A tryptophan on one of the strands of this bacterial cupin domain-containing protein is the landmark of the site, offering a broad indole ring for side chains to rest against and a backbone available for hydrogen bonding. Our binder is an 84-residue minibinder with three helices and a proline-rich loop.

Target sequence: MQLNTRGIVMRTWVRSSQTNRQYSSVEFLIGPKQMGPPPHVHRDLDEIMFVLSGTVSVLVEETVYTVPAGGWHLRPHGLVHTFWNATDAPAHYVDMYFNQNFEDFLEELNGKILADMEKYKLTPADPGIAKRWADLDRRFGITTFFDQRQPLIDKYGLKA

Starting binder sequence: MTFDYKKLDKIARKLFKFFYEEGIEAIENGDDSEEIIEFYDRQFLYLVAAILIAESGSSPPNPPFKPDEKDYKKVAKEFIKELK

This is the structural model for those sequences.
């Protein structure tokens, strides 16, 4: 698995369809100083992050946690969160997703919406992008706080 | 909100058994490439972590913590016995 120009790459290991929709797992590589997604909250999804190498910073509500290699962090639904890599080395981690086919959300977000943003040099403020992202969020019970991403980038000196 | 650790434990133990048995069957059928072996080894690791998380009883929002090697070995040994 290799970093791309967006600084975060994913690989689905187990799809929810293989586990009667109970579990899926997606492996990630996040580049040095790379900001993750905008802060968001899940209505239904519970997830566990397990860090294979490097270190990941995780914001949950108002608290920042540091998850080292070999460490893990449980995020139940209903908590606003995001993550980033504050270090000068790549971080390699897996997310375990429970009770929802969230790998499908990630594949649509990254493979379609974010890809079009990059191709056409658009932002989440673009009306077409905003509608598509809002529609995707609604289908998966997600609320995204788009305005909260840039302040974190600025505060921690991260790449967008 | 309260996280249901009993449900997490039940799901993780069921999936651990499922992937362990599927991995054995794959090897017996000659599906033993490096990529296939790595896939099952990783699922093994991830599900052991989930079981240890469930046993911890940590309350949300959870601080991160790191299980040690003996914790992983204990869970693996327990499941190997259950498959007999």
């Amino acid at each position: 698995m290799q970093l791309n120009t967006r600084g975060i790459v994913m690989r689905t290991w187990v799809r929810s369809s293989q586990t009667n929709r109970q579990y899926s797992s997606v492996e990630f590589l996040i580049g040095p100083k790379q900001m993750g997604p905008p802060p968001h909250v899940h209505r239904d999804l519970d997830e566990i992050m397990f860090v294979l190498s490097g270190t990941v910073s995780v914001l949950v509500e108002e608290t920042v946690y540091t998850v080292p290699a070999g460490g893990w962090h449980l995020r139940p639904h209903g908590l606003v969160h995001t993550f980033w890599n504050a270090t000068d080395a790549p971080a390699h981690y897996v997310d375990m997703y429970f009770n929802q086919n969230f790998e499908d959300f990630l594949e649509e977000l990254n493979g379609k919406i974010l890809a079009d943003m990059e191709k056409y040099k658009l932002t989440p403020a673009d009306p077409g992008i905003a509608k598509r992202w809002a529609d995707l969020d609604r289908r998966f019970g997600i609320t995204t706080f788009f305005d909260q991403r840039q302040p974190l980038i600025d505060k921690y000196g991260l790449k967008a | 909100m309260t996280f249901d650790y009993k449900k997490l434990d039940k799901i993780a133990r069921k999936l651990f058994k499922f992937f362990y048995e599927e991995g054995i069957e794959a090897i017996e059928n000659g599906d033993d490439s490096e990529e296939i072996i790595e896939f099952y080894d990783r699922q093994f690791l991830y599900l052991v972590a989930a079981i240890l998380i469930a046993e911890s009883g940590s309350s949300p929002p959870n601080p991160p913590f790191k299980p040690d090697e003996k914790d992983y070995k204990k869970v693996a040994k327990e499941f190997i016995k259950e498959l007999k």

All structures and binding changes here are computed by a model that evaluates predicted interfaces, and none is measured.

The landmark is the target's Trp72, which the binder's loop runs alongside. The first two helices cover a largely hydrophobic surface that includes the target's Val14, Tyr23, Phe50 and Phe98. Each mutant changes only the binder and is compared with the parent sequence, meaning the best design so far.

## Y5F, Q43E and F65I

Together, Y5F, Q43E and F65I are predicted to diminish binding sharply. In the parent sequence, Tyr5 in the first helix rests on the target's Leu74, while Gln43 in the second touches the target's Val14 and hydrogen-bonds to its Tyr23. The loop's Phe65 lies against target Trp72, and their backbones are hydrogen-bonded. The mutant removes a hydroxyl, adds a charge and replaces a ring all at once. It cannot be placed reliably on the target, so no single change can be blamed.

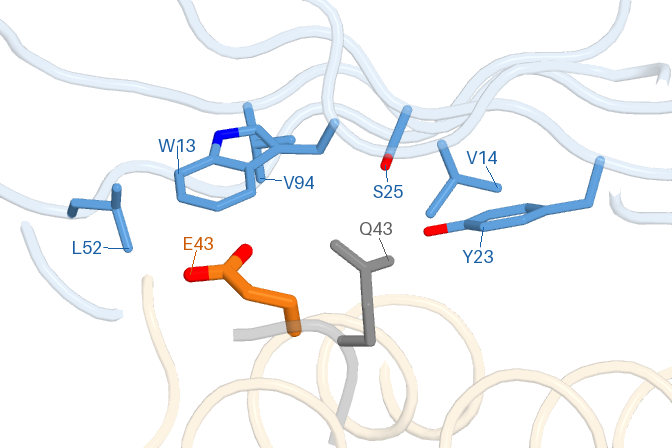
Q43E is overlaid on the parent's pose near target Trp13, Val14, Tyr23, Ser25, Leu52 and Val94, with the old side chain gray, the new one orange and target residues blue. Only one of the repeated predictions is pictured each time, with dashes for its possible hydrogen bonds; the description keeps to bonds found in a majority of the models.

## Q43E and F65I

With Tyr5 left alone, Q43E and F65I are again predicted to diminish binding greatly. No trustworthy pose emerges, so the loss does not require Y5F. In this parent sequence, a charge beside the target's Val14 may be costly, or the loop may miss its aromatic contact with target Trp72. The mutant cannot separate these possibilities.

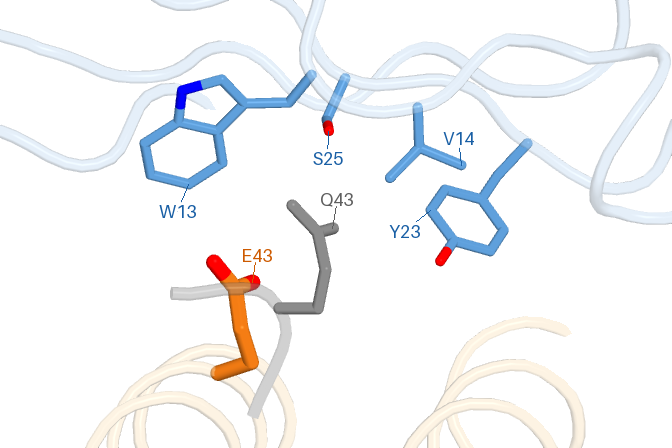
Q43E is shown with target Trp13, Val14, Tyr23 and Ser25.

## F39M, S56F and P61I

A large drop in binding is predicted for F39M, S56F and P61I. The binder's Phe39, in the second helix, normally covers the target's Trp13 and Val14. Ser56 at the end of that helix has no stable contact, and the loop's Pro61 only grazes the target's Val60, Tyr65 and Leu79. Losing a flat ring, adding bulk or loosening the loop could each do harm, but without a dependable pose the cause stays open.

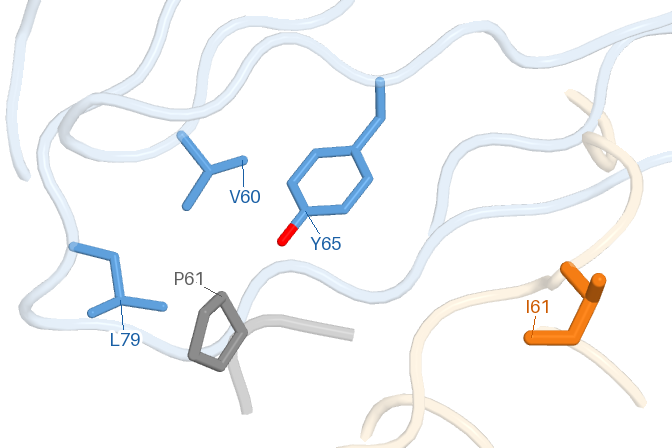
P61I is overlaid on the parent's pose beside target Val60, Tyr65 and Leu79.

## P64A

On its own, P64A is predicted to diminish binding. The binder's Pro64 nestles among the target's Tyr65, Val67 and His73, whereas alanine keeps no lasting contact. Hydrogen bonds from binder Lys66 to the backbone of target Ala69 and from binder Gln43 to target Tyr23 also disappear, although binder Ala49 now reaches target Phe50. Proline restricts its own backbone, so it probably both fills this niche and holds the loop in shape.

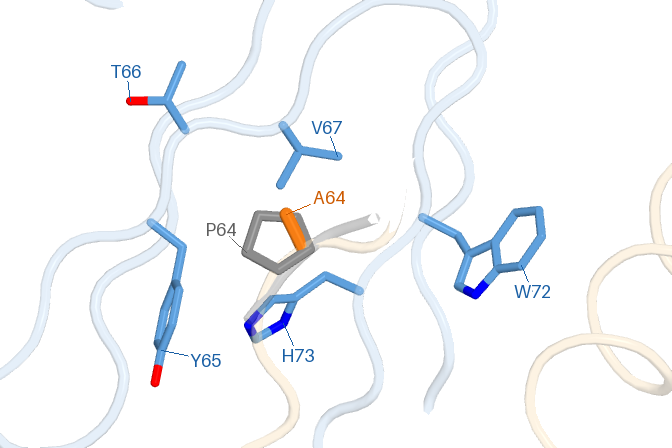
P64A is shown among target Tyr65, Thr66, Val67, Trp72 and His73.

## Y46N and F65L

The mutant carrying Y46N and F65L has diminished predicted binding. Tyr46, in the binder's second helix, spans the target's Phe50, Val94 and Met96. Asparagine keeps only Met96 and adds a hydrogen bond to target Tyr23, while the binder's Arg42 loses its salt bridge to target Glu27. In the loop, Leu65 preserves both the backbone bond and the contact with target Trp72. The likelier culprit is therefore the small polar residue over a hydrophobic patch, though neither change is tested alone.

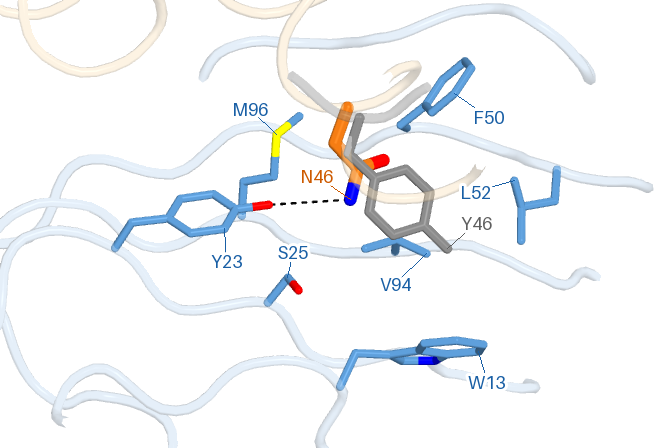
Y46N is shown with target Trp13, Tyr23, Ser25, Phe50, Leu52, Val94 and Met96.

## T2N

T2N is predicted to leave binding essentially unchanged. Neither threonine nor asparagine at this position near the binder's N-terminus engages the target consistently, so the swap has little to act on. The parent sequence stays as it is.

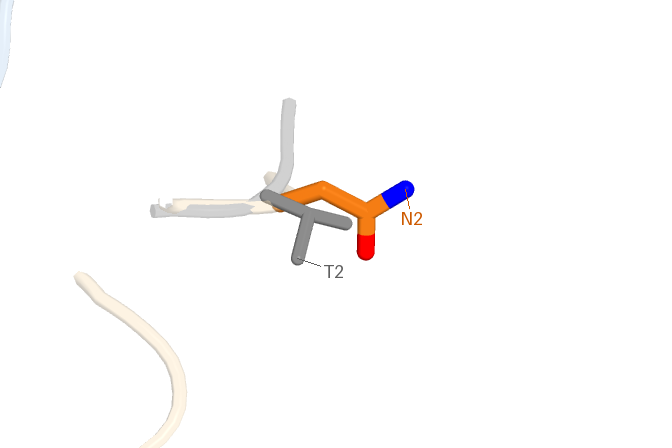
T2N is shown with no target residue close enough to draw.

## A49G, Y72M and E78K

The combination of A49G, Y72M and E78K is predicted to boost binding greatly. In the binder's third helix, Tyr72 only skims the target's Phe50 and Gly70, but methionine settles against target Trp72. Its flexible, sulfur-containing side chain is well suited to an aromatic ring. In the second helix, Ala49 has no regular partner, and glycine comes just within reach of the same tryptophan, perhaps making room around it. Position 78 in the third helix makes no sustained contact with either charge.

The gain comes despite the loss of the hydrogen bond from binder Gln43 to target Tyr23. A better fit around the tryptophan is a plausible reason, but the credit belongs to the set. All three changes enter the parent sequence.

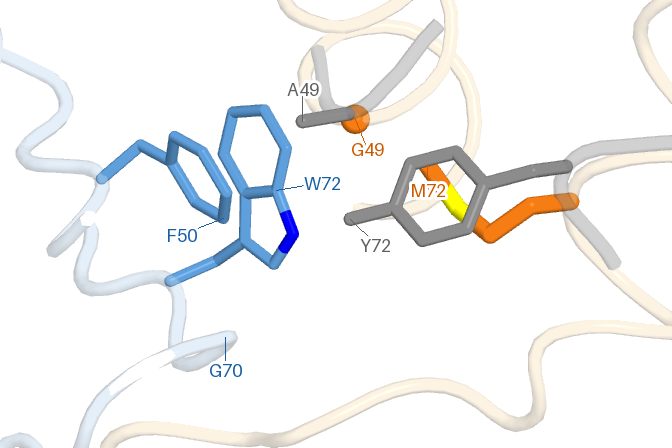
Y72M and A49G are shown with target Phe50, Gly70 and Trp72.

## L15K and F19W

Predicted binding diminishes steeply with L15K and F19W, both in the first helix. Lysine keeps the leucine's contacts with the target's Thr19 and Tyr23 and adds a hydrogen bond to its Gln22. Tryptophan keeps the phenylalanine's contact with target Val14 and hydrogen-bonds to target Tyr23. These added contacts do not explain the loss. Partly burying a charge or crowding in a larger ring may cost more than the new bonds return.

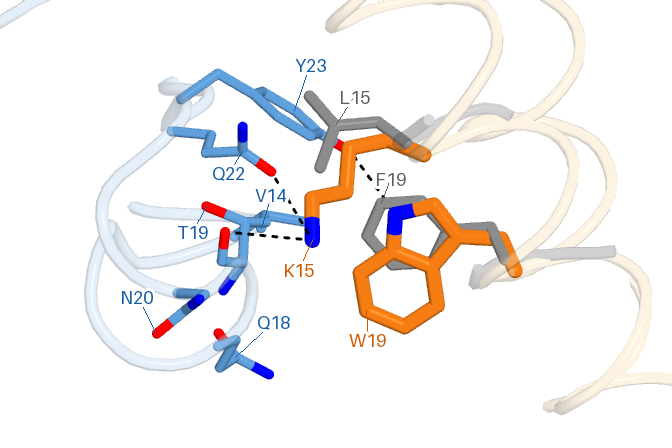
L15K and F19W are shown with target Val14, Gln18, Thr19, Asn20, Gln22 and Tyr23.

## F3V

F3V is expected to diminish binding. Near the binder's N-terminus, Phe3 reaches across the target's Asp46, Leu74 and Pro76, while the shorter valine touches only Pro76. The binder's Met1 also leaves target Leu79, and a new contact between binder Ile11 and target Gln22 does not appear to compensate. Hydrophobicity alone seems insufficient here, because the side chain also needs reach.

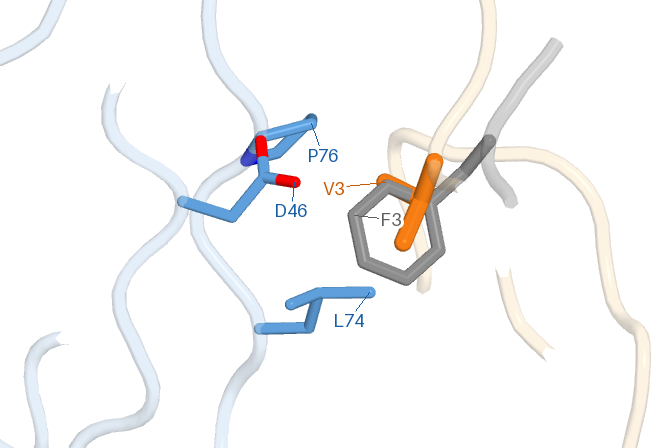
F3V is shown beside target Asp46, Leu74 and Pro76.

## P64V

With P64V, the model predicts greatly diminished binding. Valine still meets the target's Tyr65 and Val67 but loses its His73, and the backbone hydrogen bond from binder Asn62 to that histidine goes too. Valine keeps more of proline's contacts than alanine does in the earlier parent sequence, yet it is no substitute. This suggests that the ring's shape and backbone constraint matter beyond simply filling space.

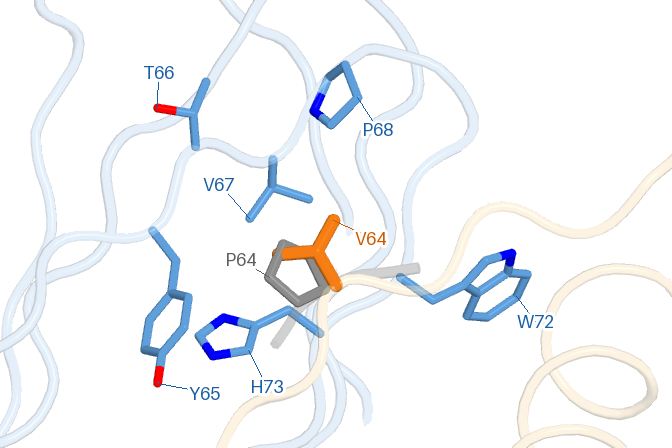
P64V is shown among target Tyr65, Thr66, Val67, Pro68, Trp72 and His73.

## P67K

Further along the loop, P67K is predicted to diminish binding. The binder's Pro67 leans on target Trp72, whereas lysine merely brushes target Gly70. The neighboring Lys66 loses its hydrogen bond to the backbone of target Ala69. Binder Pro61 gains contacts with the target's Val60 and Tyr65, so the loop appears to resettle, without making up for its weaker hold near the tryptophan.

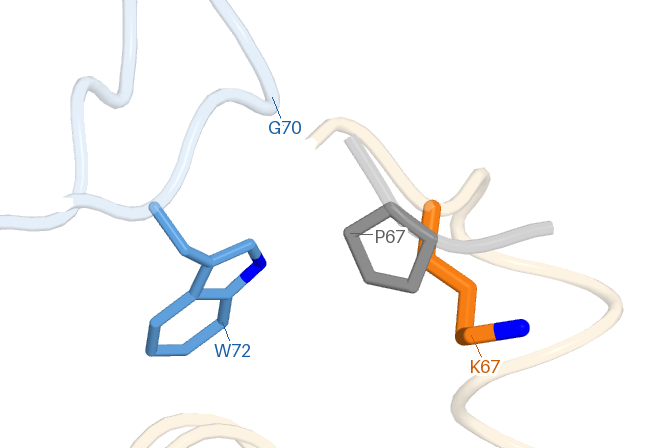
P67K is shown with target Gly70 and Trp72.

## F65R

A severe fall in binding is predicted for F65R. Arginine can stack on aromatic rings, but here it makes only glancing contact with the target's Gly70, Gly71 and Trp72. The backbone hydrogen bond to Trp72, which both phenylalanine and leucine support, is gone. A long, charged side chain probably keeps this part of the loop from lying close to the target's strand.

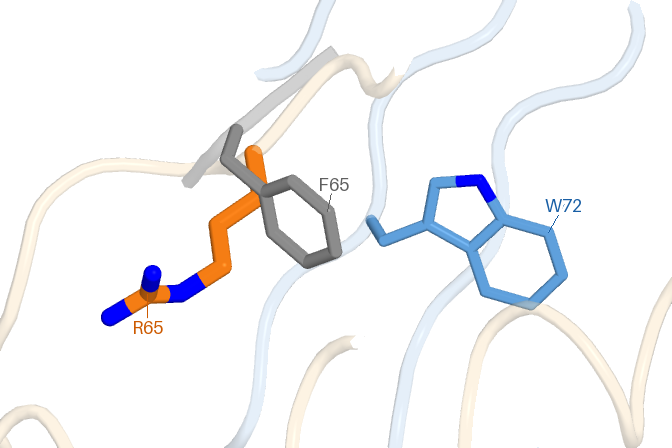
F65R is shown beside target Trp72.

## K14L, P60F and P64S

The changes K14L, P60F and P64S are predicted to diminish binding heavily. In the first helix, Leu14 gives up the lysine's faint contact with target Gln22. In the loop, Phe60 fails to keep the proline's contact with target Pro76. Ser64 trades the proline's snug fit for a hydrogen bond to target His73, while binder Asn62 loses its own bond to that residue. The result agrees with the other replacements of Pro64, although the accompanying changes may contribute.

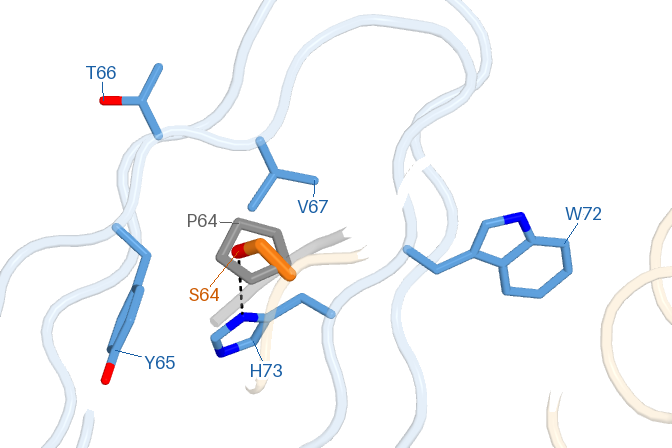
P64S is shown among target Tyr65, Thr66, Val67, Trp72 and His73.

## Q43E and P67I

Pairing Q43E with P67I is predicted to diminish binding by a wide margin. Glu43 loses the glutamine's contact with target Val14, and Ile67 loses the proline's contact with target Trp72. The binder shifts on the target, and its Leu45 comes away from target Phe50 and Trp72. Neither lysine nor isoleucine reproduces the fit of Pro67, but the glutamate's share of this loss is unknown.

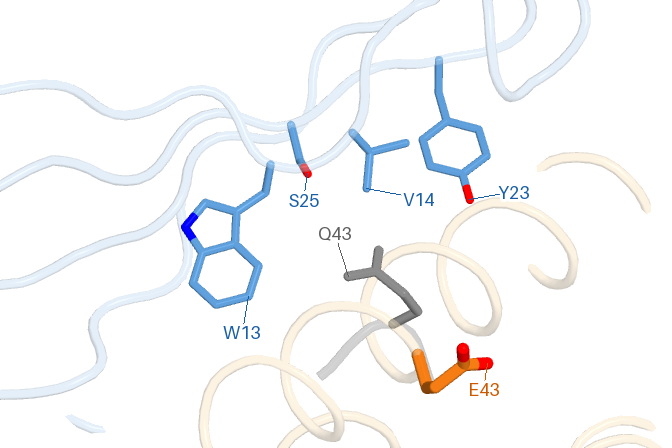
Q43E is shown near target Trp13, Val14, Tyr23 and Ser25.

## F44M

The single change F44M is predicted to boost binding. Neither residue at this second-helix position holds a contact with the target, so the effect is probably indirect, perhaps through how the binder's helices fit together. Binder Gln43 gains a hydrogen bond to target Ser25, binder Phe19 reaches target Tyr23, and binder Pro61 meets target Val60. Meanwhile, binder Leu45 loses target Phe50 and Trp72. Met44 joins the parent sequence.

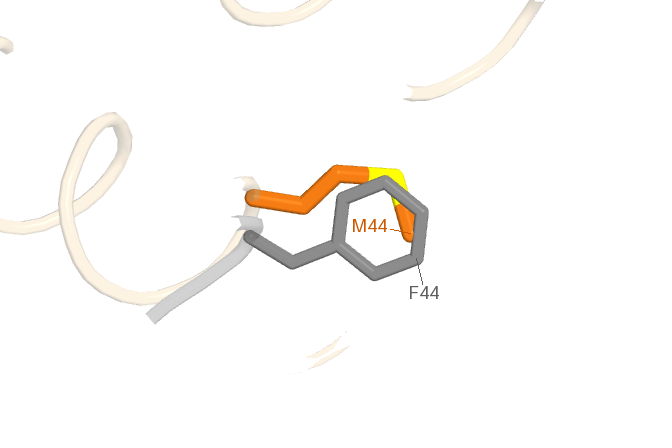
F44M is shown with no target residue near enough to draw.

## K7E and F19K

Binding is predicted to diminish drastically with K7E and F19K in the first helix, and the mutant has no credible pose. The binder's Lys7 is only marginally in contact with target Asn99, but its Phe19 now covers target Val14 and Tyr23. Replacing that hydrophobic ring with a charge is the more likely cause, though the charge reversal at position 7 cannot be excluded.

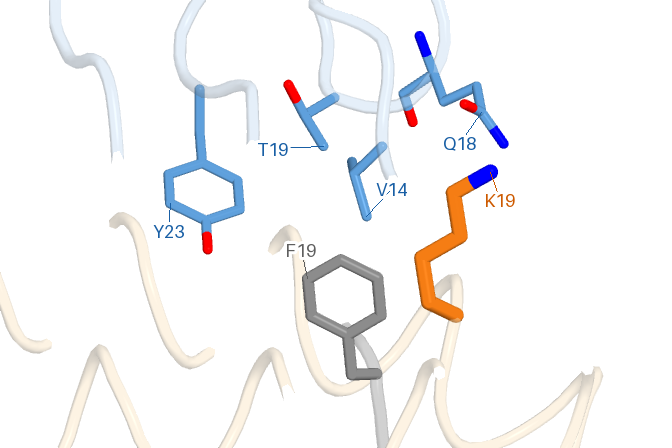
F19K is overlaid on the parent's pose near target Val14, Gln18, Thr19 and Tyr23.

## Q43E and F65I in the current parent sequence

This time, Q43E and F65I are predicted to boost binding. Glu43 keeps the glutamine's contact with target Val14 and its hydrogen bond to target Ser25, and adds a bond to target Tyr23. A carboxylate is a good acceptor for such hydroxyl groups. Ile65 gives up the side-chain contact with target Trp72 but retains the backbone bond, and binder Ile53 now lies against that ring.

The same pair is strongly unfavorable in the starting design. The intervening changes may position residue 43 so that its charge finds partners, which shows why a change must be judged in its sequence context. Both changes are kept.

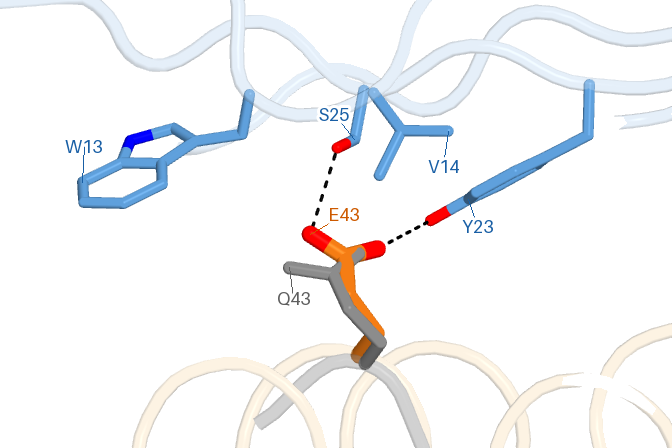
Q43E is shown alongside target Trp13, Val14, Tyr23 and Ser25.

## What the target wants

This last mutant is the best design overall. It carries Q43E, F44M, A49G, F65I, Y72M and E78K, has a confidently modelled interface, and is predicted to bind far better than the starting design.

Final binder sequence: MTFDYKKLDKIARKLFKFFYEEGIEAIENGDDSEEIIEFYDREMLYLVGAILIAESGSSPPNPPIKPDEKDMKKVAKKFIKELK

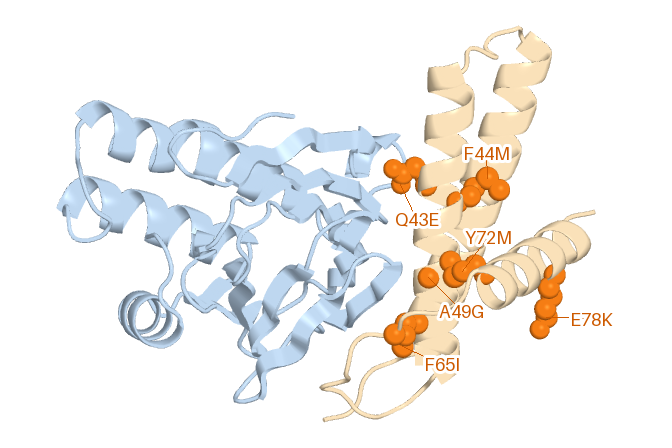
The final complex is shown with the target pale blue, the binder pale orange and the side chains that differ from the start as orange spheres.

The predictions favor surrounding the target's Trp72 with nonpolar side chains, here the binder's Leu45, Ile53, Pro67 and Met72. Binder position 65 should preserve the backbone hydrogen bond to that tryptophan, as phenylalanine, leucine and isoleucine can and arginine does not. Proline is preferred at binder positions 64 and 67, where every replacement tried is part of a less favorable mutant.

Elsewhere, the model favors Phe3 reaching over target Leu74 and Pro76, and the best design retains large hydrophobic side chains at binder positions 15, 19, 39 and 46. Glutamate suits binder position 43 when it can reach the hydroxyls of target Tyr23 and Ser25, in a binder that already carries Met44 and the changes around the tryptophan. The predictions argue against shortening the hydrophobic anchors, putting charges at binder positions 15, 19, 65 or 67, and giving up a close nonpolar fit for an extra hydrogen bond.